# Designing a minibinder against a polyketide cyclase: what each mutation does at the interface

The feature that stands out on this target is a tryptophan on a surface loop: a broad, flat, greasy side chain with room for a binder to lean on it. The target is a polyketide cyclase from Pseudomonadota, and the binder is an 85-residue, three-helix minibinder.

Target sequence: MIAIDAFDPERDLLFERVVQLPRRLIWKAWTEPETLMKWFCPRPWETVSCQIDLWPGGRFATVMRSPEGIEVAGAHSYLVVEPESRLIWTSALTAGFRPHAQPTSDTDFVFTVALTFSDEAGGTRYRAHVMHATPKARQRHEDMGFQEGWSTALDQLVEAMAGQV

Starting binder sequence: QKKKSKEDQEKEFEKLLREFRRLFKKILKDNPGLSEEQEKELQEKFDERLKIFKEEFKDGGGKPNHDMVMFFLFFLARLAKLVKQ

Modelled complex:
């Protein structure tokens, strides 16, 4: 198991919840493109494309579209892929571990996500440890609704997978 | 692809803000039983979060990214759930 930095309350945020799904279904929801597209963004927007190259340095990229045709694309690089237990990616890199071409301000929306799934109470403890470069970046992410965003996204994941238990 | 001018980026950003406002107005329209106080509270929450979103856009070099948009959309989805209790 690859070690990561300990939680730093000045630069990091943590979301954690126990859900009534086995780890294999949570893993499927995050790693199968057609499945991820069902829950990843809230309606009425849709995820209209998804590329998952599931290995360290592989591309995690999505495009979402509004009903009015606005498209927003995102691309991340995976760092750690441990089936059903841990998934780590970053917005600081593009595929192949390439740094993004433009330097960012101290408030840039760049972060690394370490998702961890462990068995608990007949379900899964779903843990997102999110690391930022500066305390200001952490604070802005929290002010934008970090807890609510992760919780709502997880609700959508659970609803999408509920028929497969 | 061609780099977009600063003017084009600002036009795209304003289109995104109009979409967020439209979605918020639809939440209110779909829930006509809200009191004036409840509507005012929701409007204040929306305005405050839109201000934060705008500040992040400016500080991030004038280009909204996928993650920023995602977090705002999840905020709107949460508001829609709260009004349906």
């Amino acid at each position: 198991m690859i070690a990561i930095d300990a939680f730093d309350p000045e630069r990091d945020l943590l979301f954690e919840r126990v859900v009534q799904l086995p780890r294999r279904l949570i893993w499927k929801a995050w790693t199968e493109p057609e499945t991820l597209m069902k829950w990843f963004c809230p309606r009425p927007w849709e995820t209209v494309s998804c590329q998952i190259d599931l290995w360290p340095g592989g591309r995690f990229a999505t495009v979402m579209r509004s009903p009015e045709g606005i498209e927003v694309a995102g691309a991340h690089s995976y760092l750690v892929v441990e089936p059903e237990s841990r998934l780590i990616w970053t917005s600081a890199l593009t595929a192949g571990f390439r740094p993004h071409a433009q330097p960012t301000s101290d408030t840039d929306f760049v972060f690394t996500v370490a998702l961890t799934f462990s068995d608990e109470a007949g379900g899964t403890r779903y843990r997102a440890h999110v690391m930022h470069a500066t305390p200001k970046a952490r604070q802005r992410h929290e002010d934008m609704g970090f807890q609510e965003g992760w919780s709502t996204a997880l609700d959508q994941l659970v609803e999408a997978m509920a028929g497969q238990v | 692809q061609k780099k977009k001018s600063k003017e084009d980026q600002e036009k795209e950003f304003e289109k995104l803000l109009r979409e967020f406002r439209r979605l918020f107005k639809k939440i209110l329209k779909d829930n006509p039983g809200l009191s004036e106080e409840q509507e005012k509270e929701l409007q204040e929450k929306f305005d405050e979060r839109l201000k934060i979103f705008k500040e992040e856009f400016k500080d991030g070099g004038g280009k909204p990214n996928h993650d920023m948009v995602m977090f705002f959309l999840f905020f709107l989805a949460r508001l829609a759930k709260l009004v349906k209790q």

That tryptophan is W45. Near it on the target lie F40, C41 and P42, with M64, S66, I70 and V72 on neighbouring strands and the acidic E68 in a loop. Further along are F109, R140 and M144, then a helix running through E148, G149, W150, T152 and A153. In the starting model, binder helix 3 crosses the middle of this surface, helix 1 sits by W45 and E68, and helix 2 sits by R140 and M144.

Structures and outcomes here are all computed: each effect is an interface score from a structure prediction model, and no experiment has confirmed any of them. Each variant is compared with the current lead, the best design up to that point.

## 1. E19->V

Binder E19, on helix 1, touches target W45 and S66, and its negative charge sits close to the like charge of E68. The mutation E19->V puts a small, uncharged, branched side chain there.

Predicted binding is essentially unchanged, so the starting design remains the current lead. V19 keeps W45 and touches E68, but gives up S66. Relief from the like charge may be offset by the loss of a polar partner.

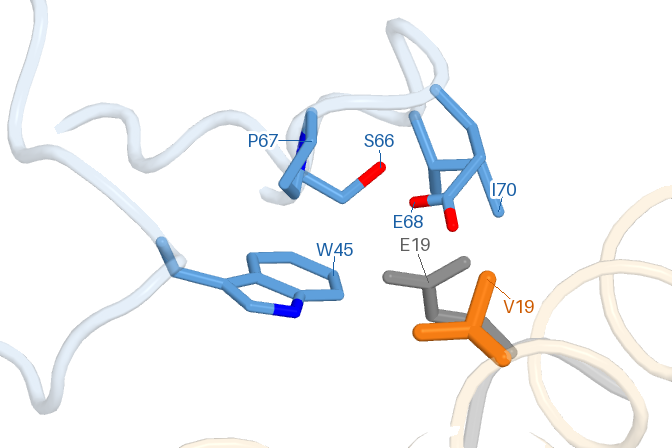
Close-up of E19->V near target W45, S66 and E68, with the old side chain in gray, the new one in orange and the target's residues in blue. Here and below, any dashes link polar atoms that lie close in one sampled model; a bond that most other predictions lack is treated as absent in the text.

## 2. F74->I

Binder F74 sits on helix 3 and lies against target P42, G149, T152 and A153. F74->I swaps the flat aromatic ring for a shorter, branched aliphatic chain.

This variant scores below the current lead, which stays as it was. I74 still meets P42, G149 and T152 but no longer reaches A153. Contacts fade elsewhere too: E56 loses its H-bond to the backbone of F109, D59 loses T107, and F71 loses F146. The smaller side chain probably fills this groove less well.

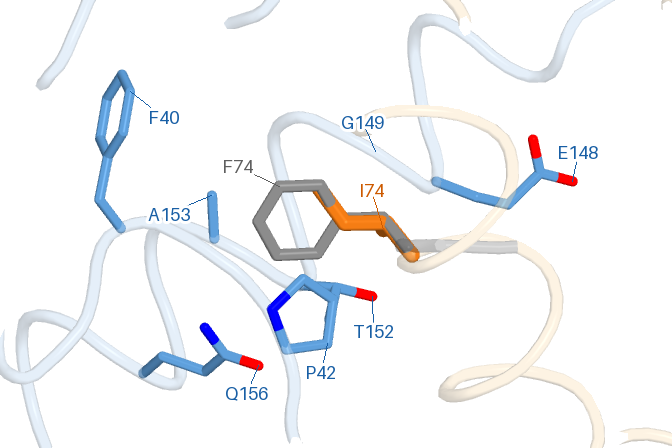
Close-up of F74->I beside target P42, G149, T152 and A153.

## 3. D59->F

Near the end of helix 2, binder D59 forms a salt bridge with target R140 and rests on T107. D59->F replaces the acid with a large aromatic.

The modelled interaction is about as strong as before, and the current lead is kept. F59 has only faint contact with T107 and D108, and the salt bridge is gone. Losing it costs little in the prediction, perhaps because binder E56 also pairs with R140 in the starting model.

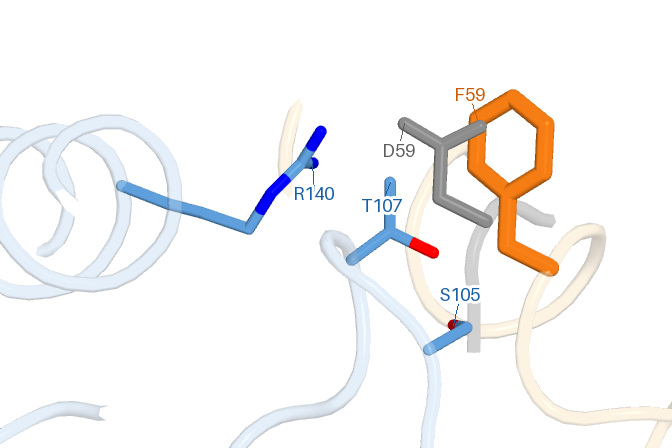
Close-up of D59->F near target T107 and R140.

## 4. E19->M

Back at binder E19, with its contacts to W45 and S66 and its like charge near E68, the mutation is now E19->M: uncharged again, but longer and more flexible than valine.

The mutation is predicted to weaken binding, and the current lead does not change. M19 keeps W45 and loses S66. L16 picks up I70, while D59 loses T107. Removing the charge clearly isn't enough to help, but the contacts don't explain why methionine fares worse than valine.

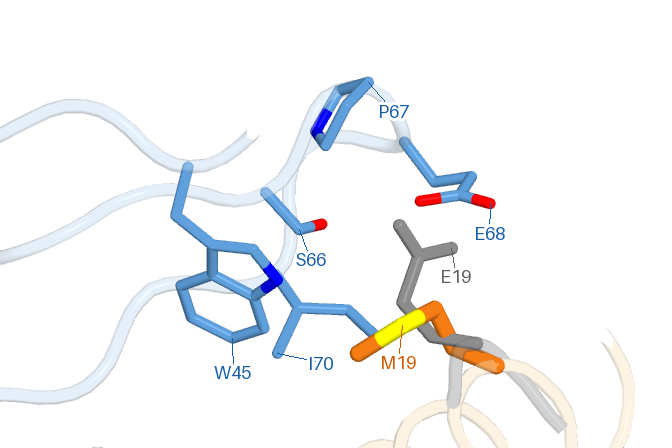
Close-up of E19->M near target W45, S66 and E68.

## 5. M70->L

Binder M70, on helix 3, faces target F40, C41 and M64. M70->L trades one greasy side chain for another that is more compact and branched.

Predicted binding is improved, and this variant becomes the current lead. L70 touches the same three residues; elsewhere E19 gains contact with E68 and F53 with M144. A stiffer side chain may simply suit this hydrophobic patch better than flexible methionine.

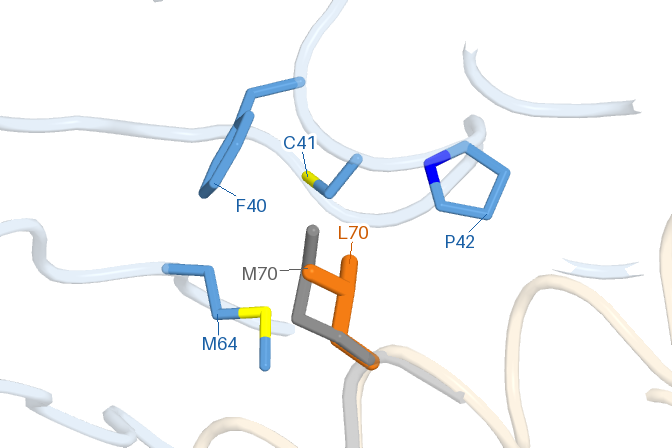
Close-up of M70->L against target F40, C41 and M64.

## 6. R78->F

Late in helix 3, binder R78 lies against target E148. R78->F removes a positive charge that sits beside an acid and adds an aromatic ring.

It scores level with the current lead, which is retained. F78 still touches E148. E19 gains an H-bond to the backbone of E68, E56 reaches F109 and F74 reaches F40, but F53 loses M144 and F71 loses both F146 and G149. These scattered gains and losses may cancel out.

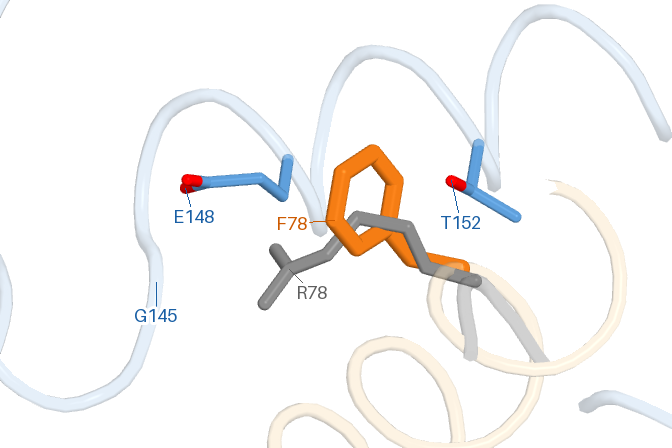
Close-up of R78->F beside target E148.

## 7. H66->F

Binder H66, at the start of helix 3, H-bonds to target T62 and nestles among M64, V72, A73 and G74. H66->F keeps an aromatic ring but loses the polar nitrogens.

There is no real change in predicted binding, and the current lead stands. F66 holds M64, V72, A73 and G74 and adds F40, while the H-bond to T62 disappears. L73 gains M64 and E19 loses E68. Extra greasy contact probably pays for the lost H-bond.

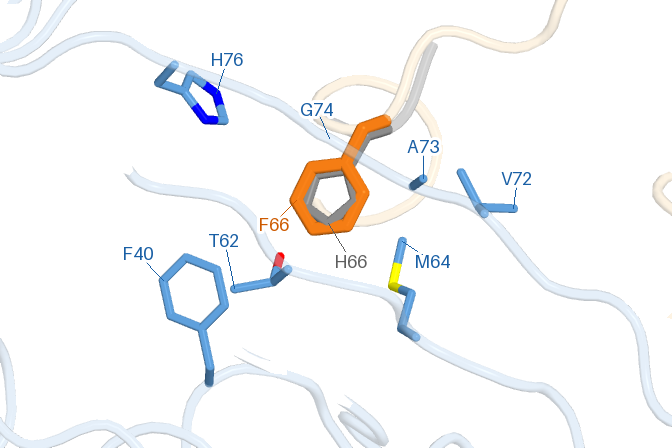
Close-up of H66->F among target F40, T62, M64, V72 and A73.

## 8. E56->T

Binder E56, on helix 2, forms a salt bridge with target R140. E56->T gives up the full charge for a small side chain that has both a hydroxyl and a methyl group.

The modelled interaction gets stronger, and this variant takes over as the current lead. T56 H-bonds to R140 and also rests on R140 and F109. R49 gains a salt bridge with E148, F71 reaches G145 and L73 reaches M64, while N65 loses its packing against F109. Threonine likely works because it can satisfy the arginine and touch the aromatic ring at once.

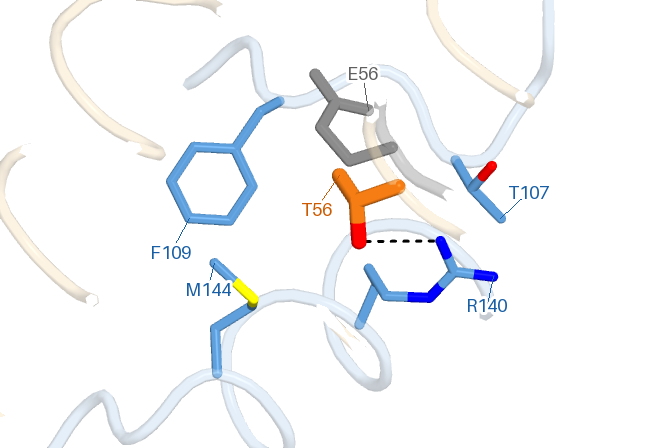
Close-up of E56->T near target F109 and R140.

## 9. R22->E

Binder R22, on helix 1, makes only slight contact with target E68 in the current lead. R22->E reverses its charge.

Predicted binding is unchanged, and the lead carries on. E22 has no steady contact with the target. Like charges would be expected to repel here, but the side chain is probably too loosely placed for that to matter.

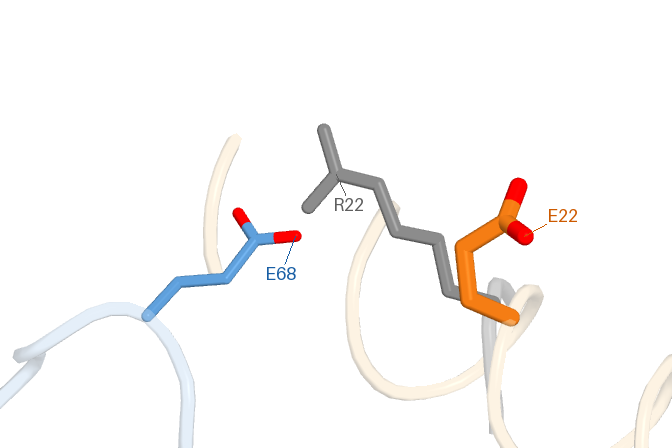
Close-up of R22->E near target E68.

## 10. L73->F

In the middle of helix 3, binder L73 is wedged between target P42, W45 and M64. L73->F puts a larger, flat ring into that space.

This variant scores far below the current lead, which stays in place. F73 still meets P42 and W45 but loses M64. The likeliest reason is size: the ring seems too bulky for a spot that leucine fills neatly.

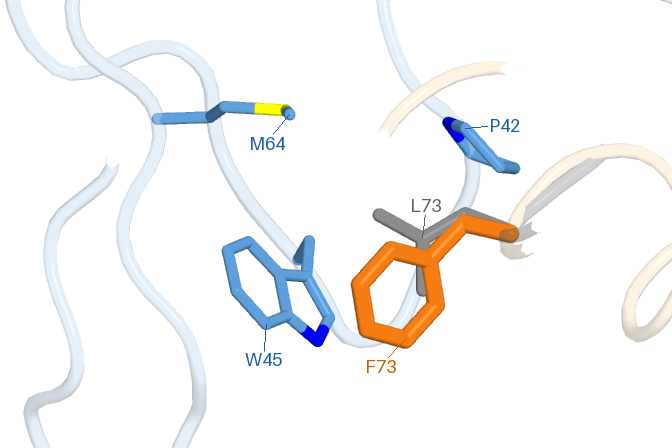
Close-up of L73->F between target P42, W45 and M64.

## 11. E19->Q

In the current lead, binder E19 touches target W45, S66, E68 and I70, with its charge still near that of E68. E19->Q keeps the shape and drops the charge.

The score barely moves, and the current lead is not replaced. Q19 H-bonds to S66 and E68 and still touches E68 and I70, but lets go of W45; K15 also loses I70. The new H-bonds may do no more than balance those losses.

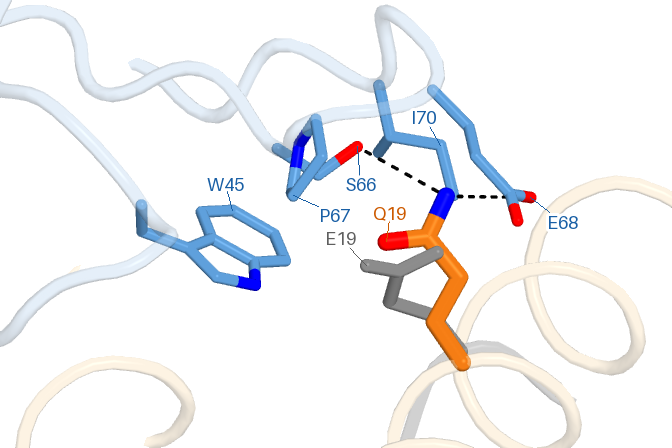
Close-up of E19->Q near target W45, S66, E68 and I70.

## 12. L70->R

Binder L70, introduced earlier, covers target F40, C41 and M64. L70->R brings a long, positively charged chain to this greasy patch.

Predicted binding holds steady, with no change of lead. R70 H-bonds to the backbone of F40 and stays against F40 and M64, but leaves C41. H66 gains packing against T62, and F74 shifts toward F40 and C41 and away from G149. The long aliphatic part of arginine may cover enough of the patch to make up for its charge.

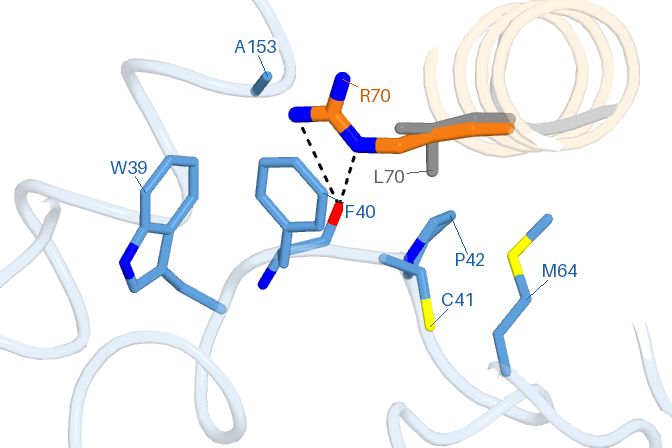
Close-up of L70->R near target F40, C41 and M64.

## 13. K15->R

Binder K15, on helix 1, lies over target I70. K15->R keeps the positive charge and changes the head group.

The variant ties with the current lead, which remains. R15 still covers I70 and adds an H-bond to the backbone of E68. Because charge and reach are so similar, a small effect is unsurprising.

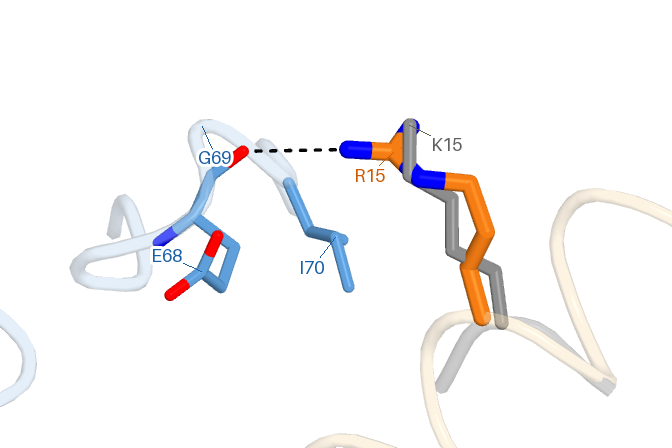
Close-up of K15->R near target E68 and I70.

## 14. E19->A/F71->I

This variant carries two mutations. Binder E19 touches target W45, S66, E68 and I70, and F71, on helix 3, sits among F109, H141, G145, F146, G149 and W150. E19->A cuts the first side chain short, and F71->I replaces an aromatic with a smaller aliphatic.

Together they leave predicted binding about where it was, and the current lead is unchanged. A19 keeps only weak contact with E68 and I70. I71 holds F109 and G145 and gains M144, but loses H141, F146, G149 and W150. F74 picks up C41 and Q156. The contacts don't explain how so much loss goes unpunished, and the two effects can't be separated.

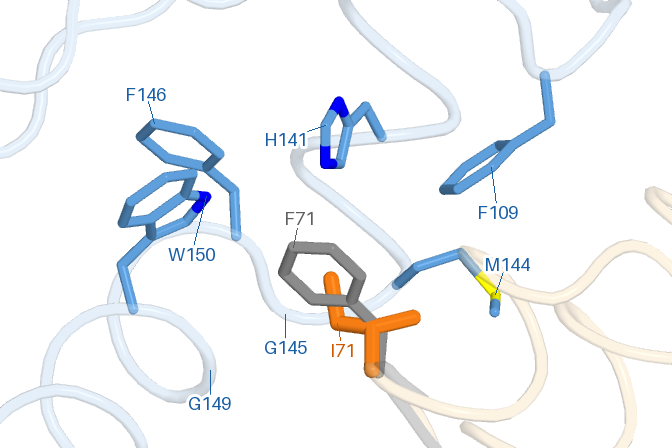
Close-up of F71->I near target F109, H141, M144, G145 and W150.

## 15. E55->L/F74->L

Two mutations again. Binder E55, on helix 2, makes slight contact with target R140, and F74 lies against P42, G149, T152 and A153. E55->L swaps an acid for a greasy side chain; F74->L swaps the ring for a flexible aliphatic.

The pair is predicted to strengthen binding, and it becomes the current lead. L55 now rests on R140, and L74 keeps all four of the old contacts, including A153, which isoleucine lost. Leucine's shape may suit the groove, but no variant shows which mutation brings the gain.

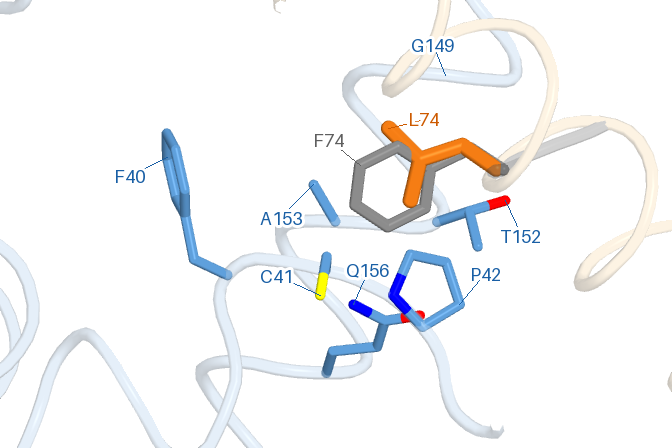
Close-up of F74->L beside target P42, G149, T152 and A153.

## 16. P64->G

Binder P64 sits in the loop before helix 3, just brushing target V72. P64->G replaces a rigid residue with the most flexible one.

The prediction calls it even, so the lead is kept. G64 lies lightly near F109 and V110, and K63 reaches H100. In exchange, N65 loses its H-bond to the backbone of F109, H66 loses F40 and L73 loses M64. The contacts alone would suggest a loss, so they don't account for the tie.

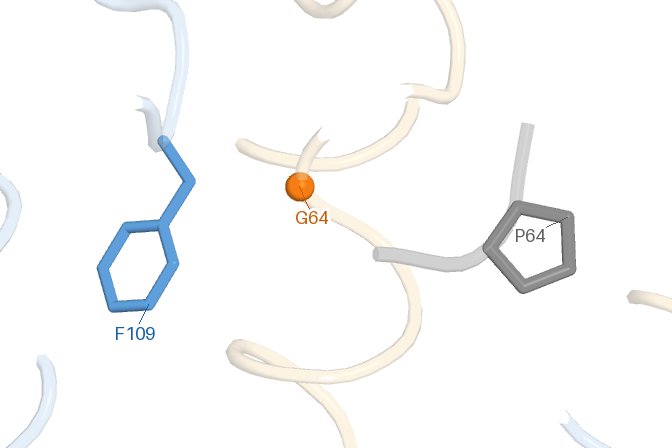
Close-up of P64->G near target F109, with the old binder laid onto the new pose.

## 17. E48->H/R49->S

Both mutations are on helix 2. Binder E48 has no steady contact with the target. R49 is busy: it H-bonds to the backbone of D143 and M144, rests on M144 and forms a salt bridge with E148. E48->H adds a ring, and R49->S leaves a short polar stub.

The double variant scores below the current lead, which survives. H48 comes near D143 only loosely, and S49 is left with a faint touch on M144. R78 gains E148, but F53 loses M144, H66 loses F40 and F71 loses G145. The loss of arginine's charge and reach is the likely cause, though the pair was never split.

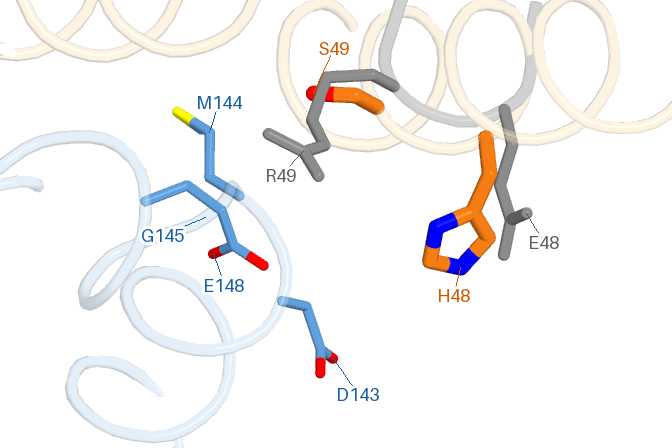
Close-up of E48->H/R49->S near target D143, M144 and E148.

## 18. F75->V

Binder F75, on helix 3, makes marginal contact with target E148. F75->V shrinks it to a small aliphatic.

Predicted binding does not shift, and the current lead stays. V75 touches G145. I52 gains R140, D67 gains H76 and F71 gains M144, whereas F53 loses M144, H66 loses F40 and D67 loses F111. With so little contact at this position to begin with, a small effect makes sense.

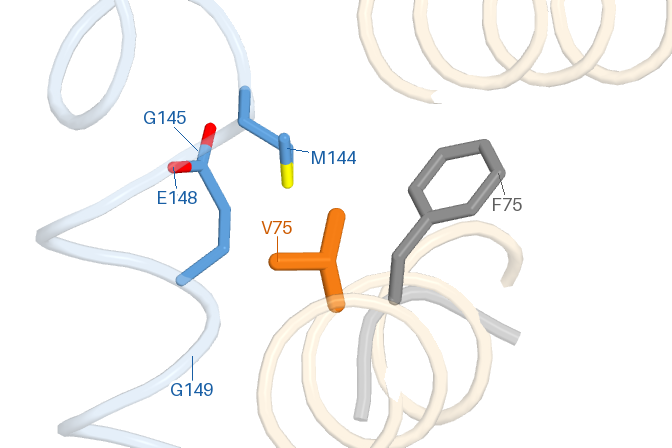
Close-up of F75->V near target G145 and E148.

## The final design

The best design overall is the E55->L/F74->L variant, which also carries M70->L and E56->T. It scores far above the starting design, and its modelled interface is a confident one.

Final binder sequence: QKKKSKEDQEKEFEKLLREFRRLFKKILKDNPGLSEEQEKELQEKFDERLKIFKLTFKDGGGKPNHDMVLFFLLFLARLAKLVKQ

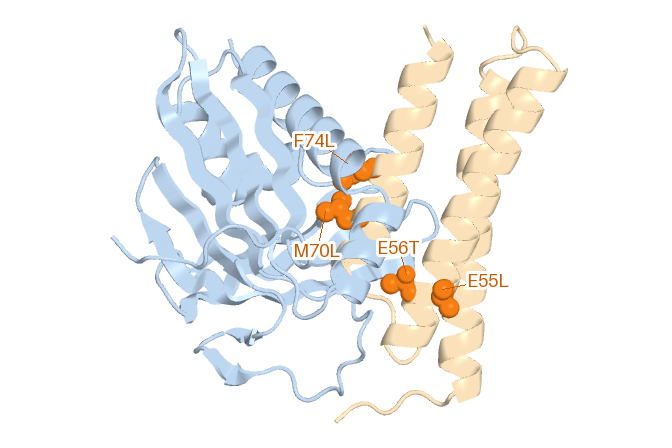
The whole final complex, with the target in pale blue, the binder in pale orange and the side chains that differ from the start as orange spheres.

## What this target wants from a binder

The predictions favor a greasy stripe along binder helix 3. Position 73 is the strictest one tested: it wants leucine between P42, W45 and M64, and phenylalanine is to be avoided. Position 70 prefers leucine to methionine over F40, C41 and M64, although arginine ties with leucine there. At position 74, isoleucine looks poor in place of phenylalanine; leucine appears in the best design, but only alongside E55->L, so its own share is unknown.

On helix 2, position 56 favors a small side chain that can H-bond to R140 and touch F109, as threonine does. Arginine at position 49 is worth keeping for M144 and E148, with the caveat that its loss was tested only together with E48->H.

Other positions are forgiving. Position 19 accepts valine or glutamine, and alanine when paired with F71->I, but not methionine. Single mutations at 15, 22, 59, 64, 66, 75 and 78 leave the prediction about level, so they offer room to adjust other properties. The broader lesson is that counting contacts isn't enough here: the clearest gains come where side-chain size and shape suit the patch, and the heaviest loss comes from adding bulk to a spot that is already well filled.